# Substitutions in a minibinder against V-type sodium ATP synthase subunit F

## The starting design and its interface

The starting design was a 67-residue minibinder with three helices, modelled against V-type sodium ATP synthase subunit F from Peptoniphilaceae.

Target sequence: MKSIAISRNYELLVALRMSGFEGIFCKDVHSLKMEFKDILKQNQIGIILLSEDDFQEMREEVFEAKKKKRGPLIVTLPGRGGFKEQDFILKYVKEAVGLKLDR

Starting design: MSLEELFVKVLKARDEDDYEAVEKLSPELKKYVEENLDKLSFSDRVLIIIMVEAMKDVEEKEKEKNN

Folding the sequences together gives this model.
């Protein structure tokens, strides 16, 4: 299983690559959507990383892809402000699983 | 347990749609983040976000079964 980032944000892709996450740079929204569709066809890709800004430009395409039973995991990374805030990641985890932890 | 071990287990749970595994792993991830908050690298944060999204994916599929 491989992950791939797809983004218009070159600086984010550089940071991800330094952390071991390969990515594809897209110049504009049209290229972003086309590359997303191409990646969805590749069976070896199990995780797609998107910036929050890129997700906002293709929300419908992401929603349609998530309807598939066996599609890749589509992950939206928060913007740089979110990564700077030390408590963000803890809030993110608590919000995602908080109701289930009451069991 | 290390973050890498958690990551492997969470992705396996997602690949298997194993809701019980997600229920057991969620508190482990929360504990890890609480205990290591001041030490999390950019890479660690990316891994944690991936794990959270994988858990949410399993939870959403479980809701669909009950609906």
């Amino acid at each position: 299983m491989k992950s791939i980032a797809i983004s218009r944000n070159y600086e984010l892709l550089v940071a991800l690559r330094m952390s071991g996450f390969e990515g594809i740079f897209c110049k504009d929204v049209h290229s972003l959507k086309m590359e997303f569709k191409d990646i969805l066809k590749q069976n070896q890709i199990g995780i797609i990383l998107l910036s929050e800004d890129d997700f906002q430009e293709m929300r419908e395409e992401v929603f349609e892809a998530k309807k598939k039973k066996r599609g890749p995991l589509i992950v939206t990374l928060p913007g740089r402000g979110g990564f700077k805030e030390q408590d963000f990641i803890l809030k993110y985890v608590k919000e995602a699983v908080g109701l289930k932890l009451d069991r | 347990m290390s973050l890498e071990e958690l990551f492997v287990k969470v992705l396996k749970a997602r690949d298997e749609d194993d809701y019980e595994a997600v229920e057991k792993l969620s508190p482990e991830l929360k504990k890890y983040v609480e205990e290591n908050l001041d030490k999390l690298s950019f890479s660690d944060r990316v891994l944690i976000i991936i794990m959270v999204e994988a858990m949410k994916d399993v939870e959403e599929k479980e809701k669909e079964k009950n609906n």

Binder helix 3 supplied most of the interface. It ran from a helical patch around target Leu16 across a hydrophobic strand surface that included Leu49, Leu73 and Val75. Binder helix 2 lay along the target's C-terminal helical region, near Leu90 and Val97, while helix 1 reached target Ile47, Gly71 and Leu73.

All structures and effects on binding described here were computed, not measured. Each variant was made from, and compared with, the best design so far, called the template. Substitutions were always in the binder.

## The central face of helix 3

Changing isoleucine 49 to valine, in helix 3, left the variant level with the template in the prediction. Valine kept the contacts with target Leu77, Pro78, Phe83 and Tyr92 but no longer reached Ile89. A smaller branched side chain apparently covered enough of this hydrophobic patch. The template stayed unchanged.

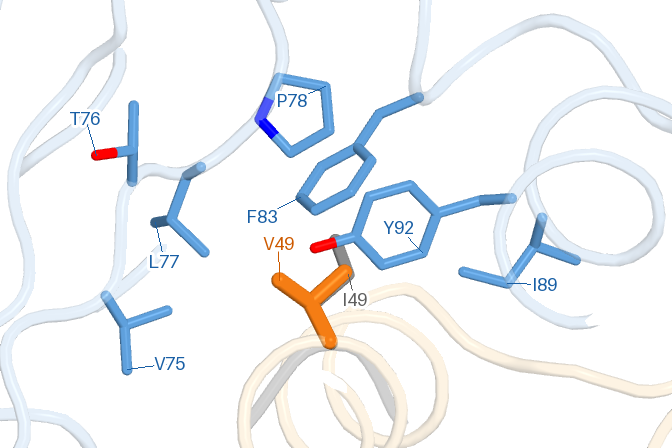
Isoleucine 49 to valine near target Leu77, Pro78, Phe83, Ile89 and Tyr92, with the old side chain gray, the new one orange and target residues blue. Dashes in these pictures mark polar contacts in a single prediction; the text goes by what most predictions agree on, which may be fewer bonds.

A variant combining phenylalanine 42 to leucine with isoleucine 50 to glutamine, both in helix 3, came out far behind. In the template, Phe42 lay against target Ala15, Leu16, Ser19 and Phe83, and Ile50 against target Phe21, Leu49 and Val75. The variant could not be placed reliably, so its contacts were unknown. Burying a polar amide among hydrophobic residues was a plausible cost, although neither substitution was tested alone.

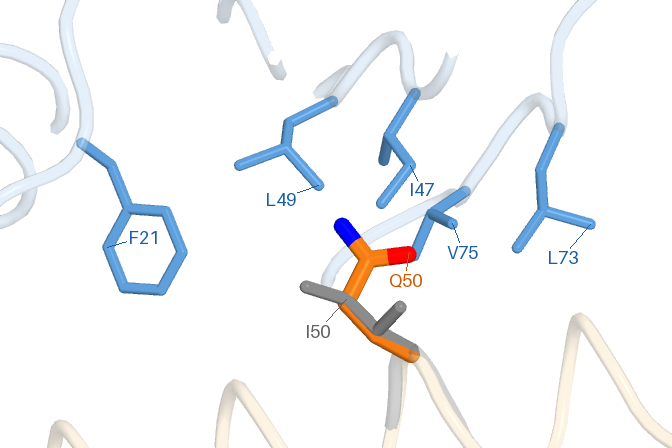
Isoleucine 50 to glutamine, laid onto the template's pose, near target Phe21, Leu49 and Val75.

Isoleucine 50 to lysine, together with lysine 61 to glutamate, also fell far behind in the prediction and gave no dependable binding arrangement. Lys61, late in helix 3, had hydrogen-bonded to the backbone of target Lys69. Losing that bond may have contributed, but both failed variants put a polar group at position 50, suggesting that the strand surface needed a nonpolar partner.

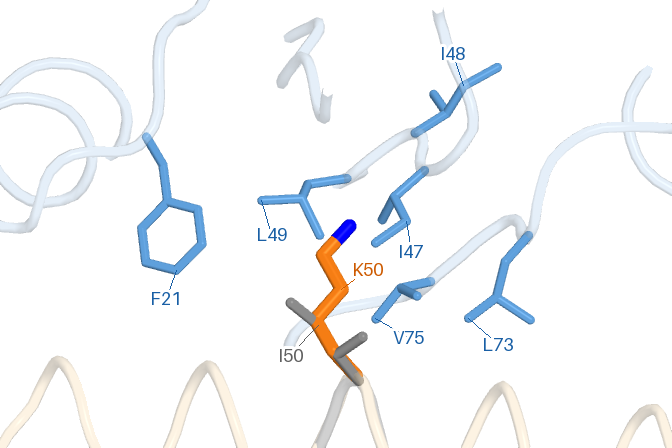
Isoleucine 50 to lysine, superimposed on the template's pose, near target Phe21, Leu49 and Val75.

## Helix 2 and the adjoining loop

Leucine 37 to lysine, in the loop before helix 3, made no appreciable difference to the prediction and was not kept. Leucine had rested against target Gln86 and Leu90, whereas lysine formed a salt bridge with target Asp87. The charge pairing may have offset the lost packing.

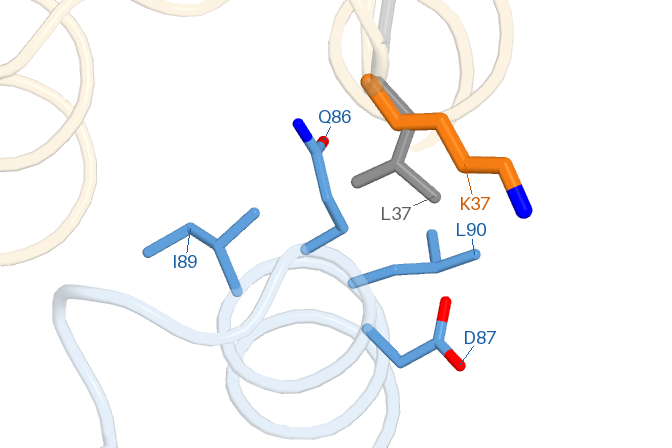
Leucine 37 to lysine beside target Gln86, Asp87 and Leu90.

The variant carrying proline 27 to isoleucine in helix 2 and aspartate 38 to glutamate in the loop came out even with the template, which was retained. Proline's contact with target Leu101 disappeared, and either acidic side chain at position 38 only grazed target Gln86. Neither contact seemed to contribute much.

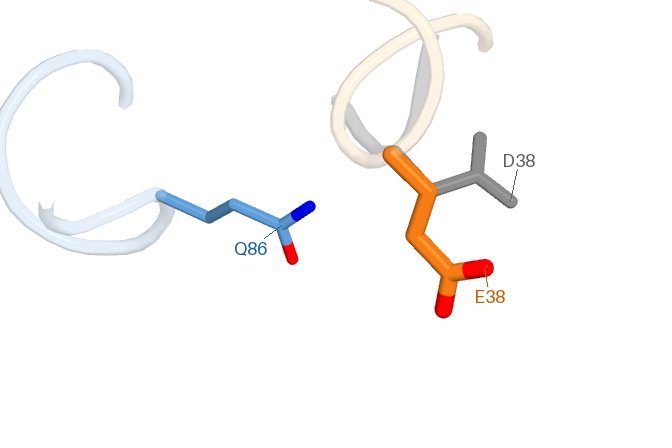
Aspartate 38 to glutamate beside target Gln86.

## The hydrophobic face and its borders

Glutamate 34 to glycine in helix 2, paired with valine 46 to alanine in helix 3, came out behind in the prediction. Valine had touched target Leu16, Phe21 and Phe83, but alanine reached only Phe21. Glycine gave up glutamate's marginal contacts with target Leu90 and Lys94. Elsewhere, binder Ser43 gained contact with target Ser19, while contacts with target Lys69, Val97 and Lys100 were lost. An underfilled hydrophobic patch, a helix loosened by glycine, or both could have been responsible.

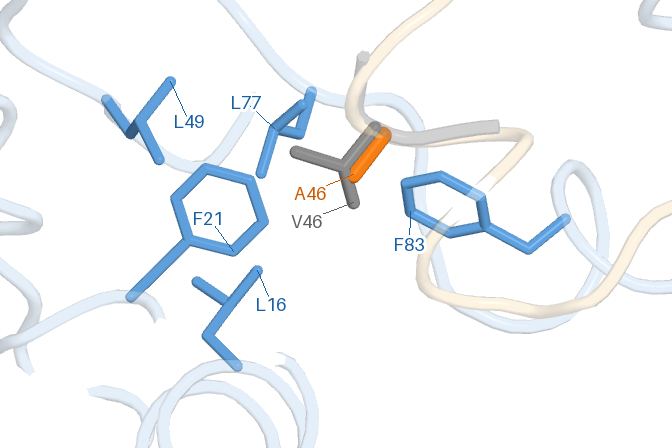
Valine 46 to alanine among target Leu16, Phe21 and Phe83.

With arginine 14 to valine in helix 1 and glutamate 23 to tyrosine in helix 2, the design fell behind the template. Arginine had hydrogen-bonded to the backbone of target Gly71 and leaned on target Leu73, whereas valine made no lasting contact. Tyrosine added packing against target Leu101, but binder Glu59 and Lys61 lost their contacts. Valine may have been too short to span the gap, though its effect was not isolated.

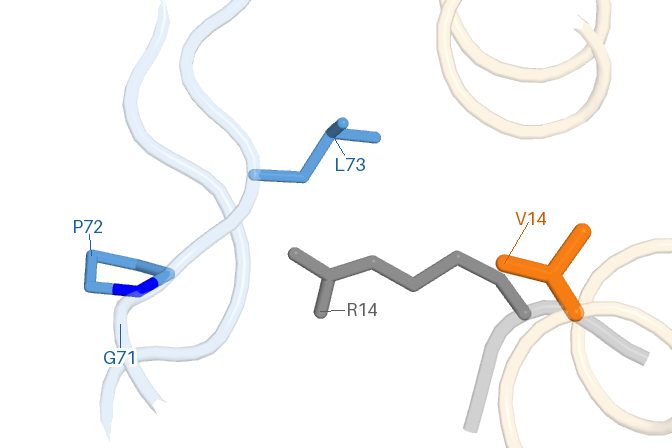
Arginine 14 to valine near target Gly71, Pro72 and Leu73.

The prediction was about the same after isoleucine 48 to glycine, in helix 3, and the substitution was set aside. Packing against target Ile89 largely vanished, while binder Leu29 and Lys30 gained contact with target Val93. These gains along helix 2 may have compensated for the missing side chain.

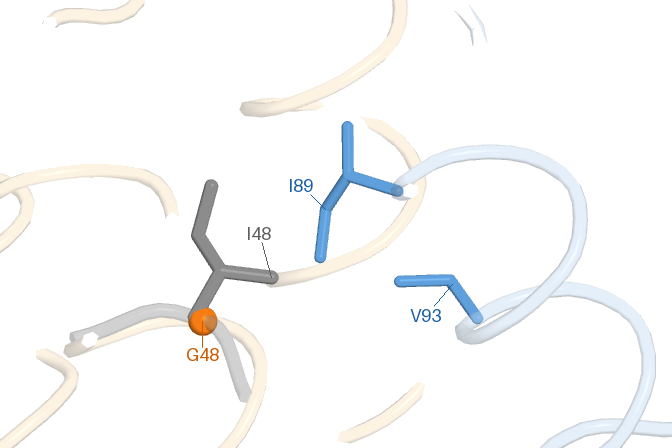
Isoleucine 48 to glycine beside target Ile89 and Val93.

Glutamate 23 to arginine, in helix 2, came out level, leaving the starting design as the template. Glutamate had no persistent partner, and arginine merely brushed target Arg103. The position was probably too peripheral for a charge reversal to matter.

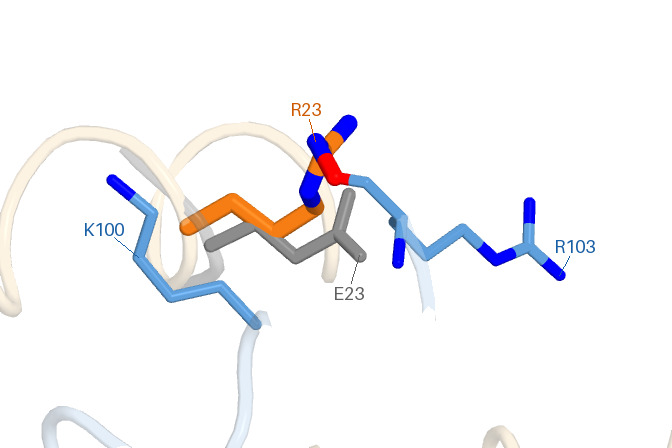
Glutamate 23 to arginine near target Lys100 and Arg103.

## Contacts around target Leu73 and Phe83

Arginine 14 to tryptophan in helix 1, combined with serine 43 to arginine in helix 3, came out ahead in the prediction. Tryptophan gave up the hydrogen bond to target Gly71 but lay against target Met1 and Pro72 as well as Leu73. Serine had only skimmed target Ser19 and Phe21, whereas the new arginine packed against Ser19 and hydrogen-bonded to its backbone. Binder Lys61 lost its bond to target Lys69.

The broad aromatic ring plausibly suited its nonpolar patch, and the long arginine could reach a backbone acceptor, but their contributions could not be separated. Both substitutions were carried forward in the new template.

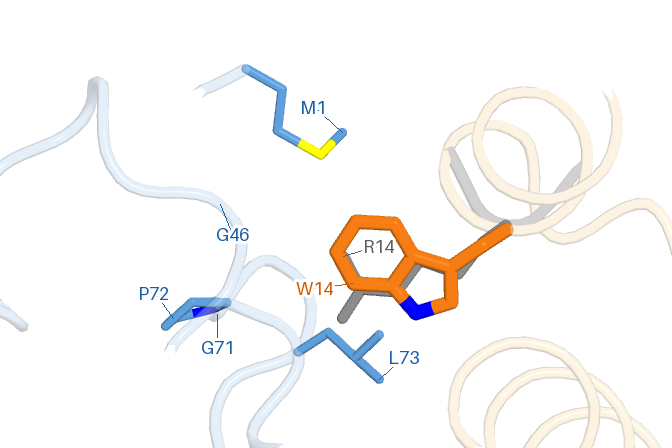
Arginine 14 to tryptophan near target Met1, Gly71, Pro72 and Leu73.

A variant with tryptophan 14 to tyrosine and, in helix 2, lysine 30 to methionine was on a par with this template and did not replace it. Tyrosine held target Met1 and Leu73 but not Pro72. Methionine kept lysine's contact with target Lys94 and added Val93, while binder Leu11 and Asp57 lost their packing. Either the smaller ring sufficed or the gains and losses balanced.

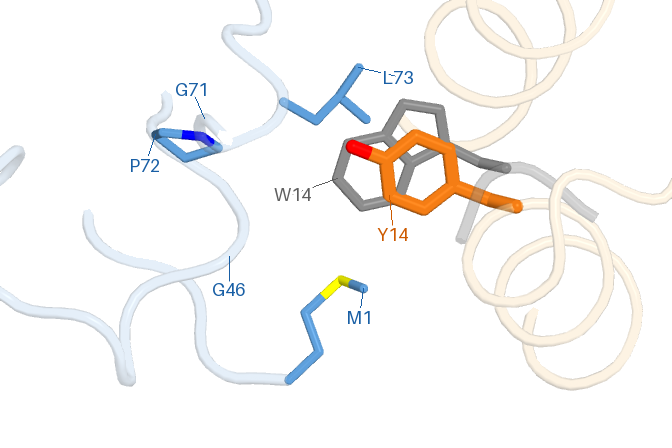
Tryptophan 14 to tyrosine near target Met1, Pro72 and Leu73.

Arginine 45 to lysine, in helix 3, came out neither ahead nor behind, so arginine stayed. Both side chains lay against target Phe83 and hydrogen-bonded to its backbone, and lysine also touched target Ile89. A long aliphatic stem ending in a hydrogen-bond donor appeared to serve in either form.

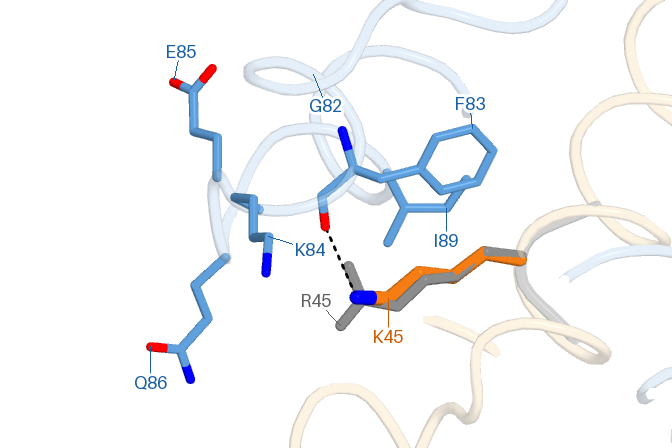
Arginine 45 to lysine beside target Phe83 and Ile89.

Changing alanine 54 to valine, in helix 3, put the variant behind in the prediction. Valine packed against target Leu73, which alanine had scarcely reached, but other contacts shifted. Binder Trp14 traded target Pro72 for Ile47, binder Ile50 traded target Val75 for Phe21, and binder Leu11 lost target Ile47. Binder Ser26 gained a hydrogen bond to target Lys100. The added bulk may have disturbed the neighbouring packing, and valine is also less suited to helices than alanine.

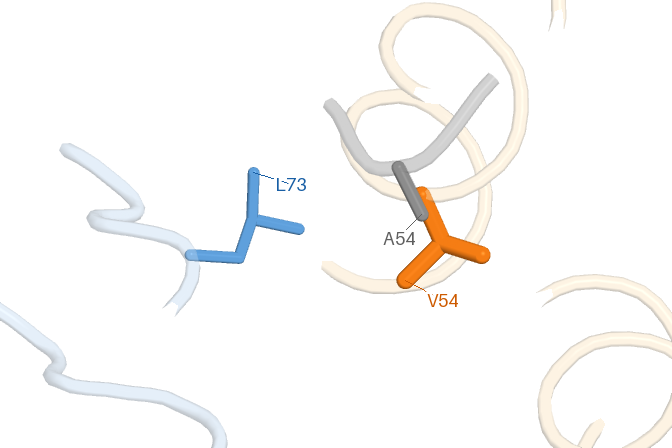
Alanine 54 to valine beside target Leu73.

The adjacent substitution, glutamate 53 to glutamine, came out ahead and entered the template. Glutamate had touched target Val75 and hydrogen-bonded to target Tyr92. Glutamine lost that bond but packed against both Leu73 and Val75 of the target. Binder Ala54 also settled against Leu73, while binder Leu11 and Asp57 lost contacts. A neutral amide was probably less costly to bury against this hydrophobic strand than a charged carboxylate of similar size.

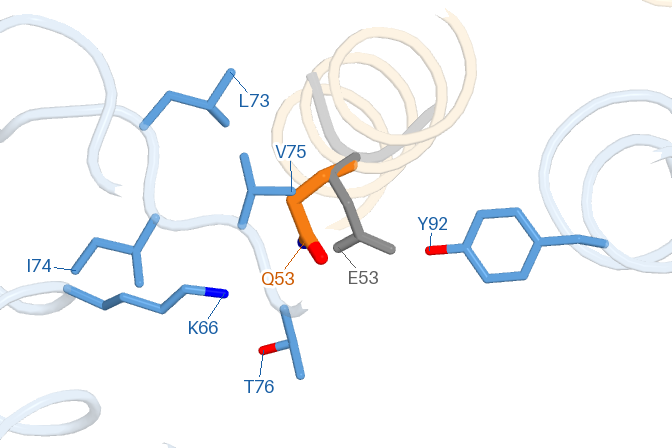
Glutamate 53 to glutamine near target Leu73, Val75 and Tyr92.

## Helix 2 along the target's C-terminal region

Serine 26 to alanine left the prediction essentially unchanged and was not adopted. Alanine stayed against target Val97 without serine's hydrogen bond to its backbone, which suggested that the bond added little.

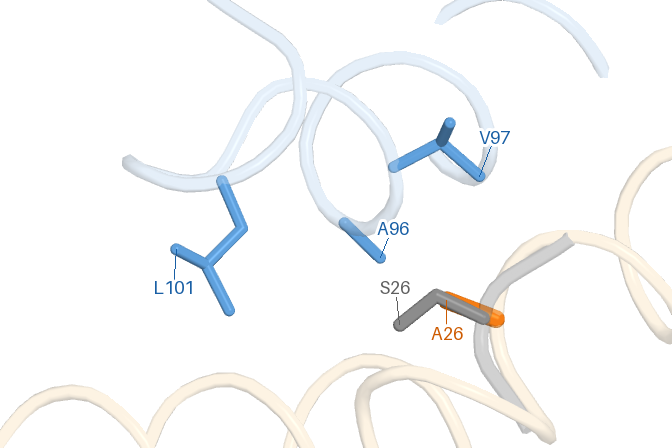
Serine 26 to alanine near target Ala96, Val97 and Leu101.

The variant with valine 33 to threonine finished level with the template, which kept valine. Threonine, similar in shape, preserved the contacts with target Ile89 and Leu90 and added Val93. Binder Gln53 left target Leu73 and formed hydrogen bonds to target Tyr92 and the Thr76 backbone, with no net predicted benefit.

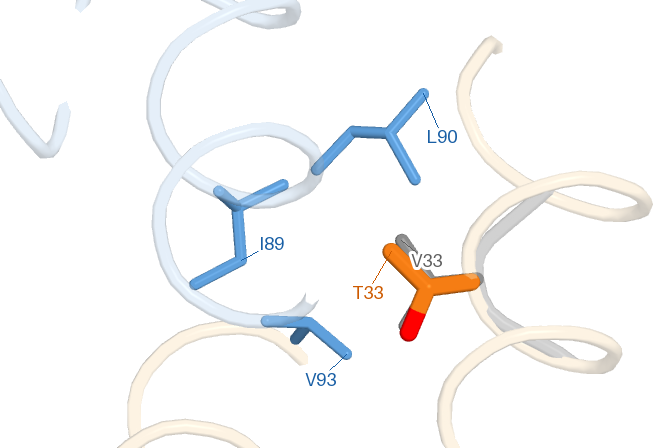
Valine 33 to threonine beside target Ile89, Leu90 and Val93.

Glutamate 34 to valine also came out even and was not carried forward. Glutamate had packed against target Leu90 in this template, whereas valine hardly reached it. Binder Val33 gained target Val93, and binder Trp14 lost target Met1. Close packing from position 34 appeared dispensable.

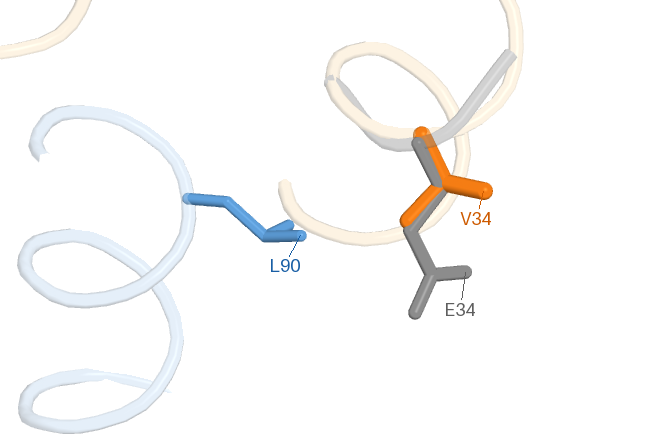
Glutamate 34 to valine beside target Leu90.

## The patch around target Leu16

Tryptophan 14 to tyrosine, this time with phenylalanine 42 to tryptophan, came out behind in the prediction. Tyrosine retained target Leu73 but lost Met1 and Pro72. Tryptophan at position 42 kept all of phenylalanine's partners and added target Leu12. Tyrosine had been tolerated earlier, which cast some suspicion on the bulkier ring at 42. However, in that different background tyrosine had still reached Met1, so either substitution could have been the cause.

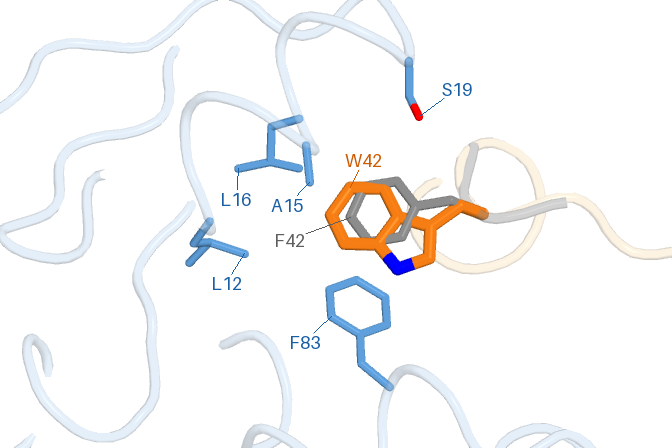
Phenylalanine 42 to tryptophan among target Leu12, Ala15, Leu16, Ser19 and Phe83.

Phenylalanine 42 to asparagine came out level, and the template was retained. Asparagine kept target Phe83 but lost Ala15, Leu16 and Ser19. Binder Arg45 and Gln53 gained hydrogen bonds to the backbones of target Lys84 and Thr76, respectively, while some packing elsewhere was lost. The contacts did not clearly explain this tolerance, but an aromatic ring at 42 was apparently not essential.

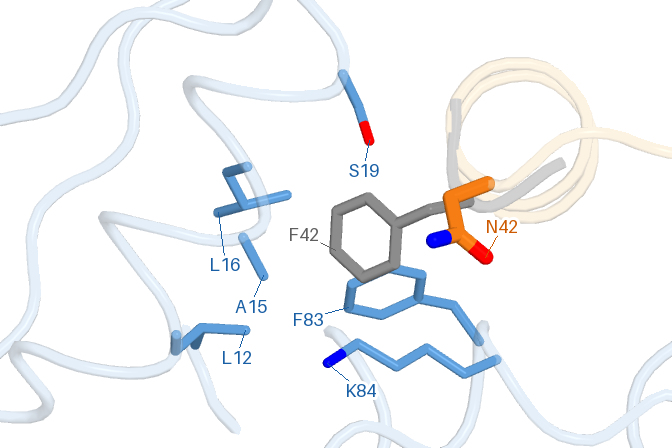
Phenylalanine 42 to asparagine near target Ala15, Leu16, Ser19 and Phe83.

## The interface as a whole

The best design carried arginine 14 to tryptophan, serine 43 to arginine and glutamate 53 to glutamine. It came out far ahead of the starting design in the prediction, with a confidently modelled interface.

Final design: MSLEELFVKVLKAWDEDDYEAVEKLSPELKKYVEENLDKLSFRDRVLIIIMVQAMKDVEEKEKEKNN

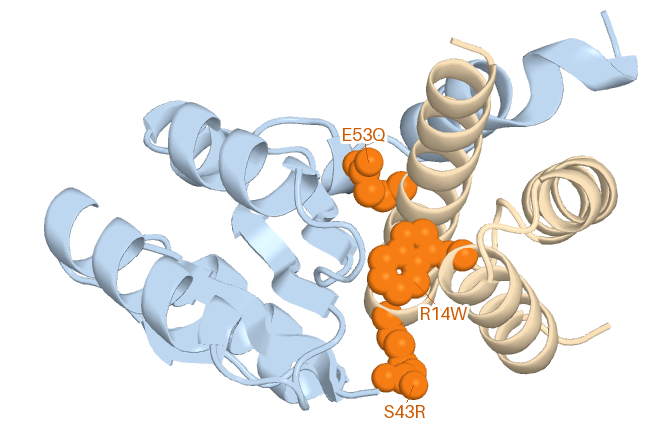
The final complex, with the target pale blue, the binder pale orange and side chains that differ from the start as orange spheres.

The predictions favored a hydrophobic face on helix 3, with binder Val46, Ile49 and Ile50 covering the target surface around Phe21, Val75, Leu77 and Phe83. Valine also served at 49. Beside target Leu73, they favored neutral glutamine at 53 and small alanine at 54, each supported by a single substitution. Tryptophan at 14 and arginine at 43 were favored as a pair, adding aromatic packing and a backbone hydrogen bond on the flanks. Either arginine or lysine suited 45. Helix 2 and the following loop tolerated several substitutions without gain.

The predictions argued against glutamine or lysine at 50 and against valine at 54. Variants containing alanine at 46, valine at 14 or tryptophan at 42 also fell behind. Apart from position 54, these cautions rested on paired substitutions. Extra contacts alone did not reliably improve predicted binding, which seemed to depend more on covering the target's hydrophobic surface without crowding it or burying charge against it.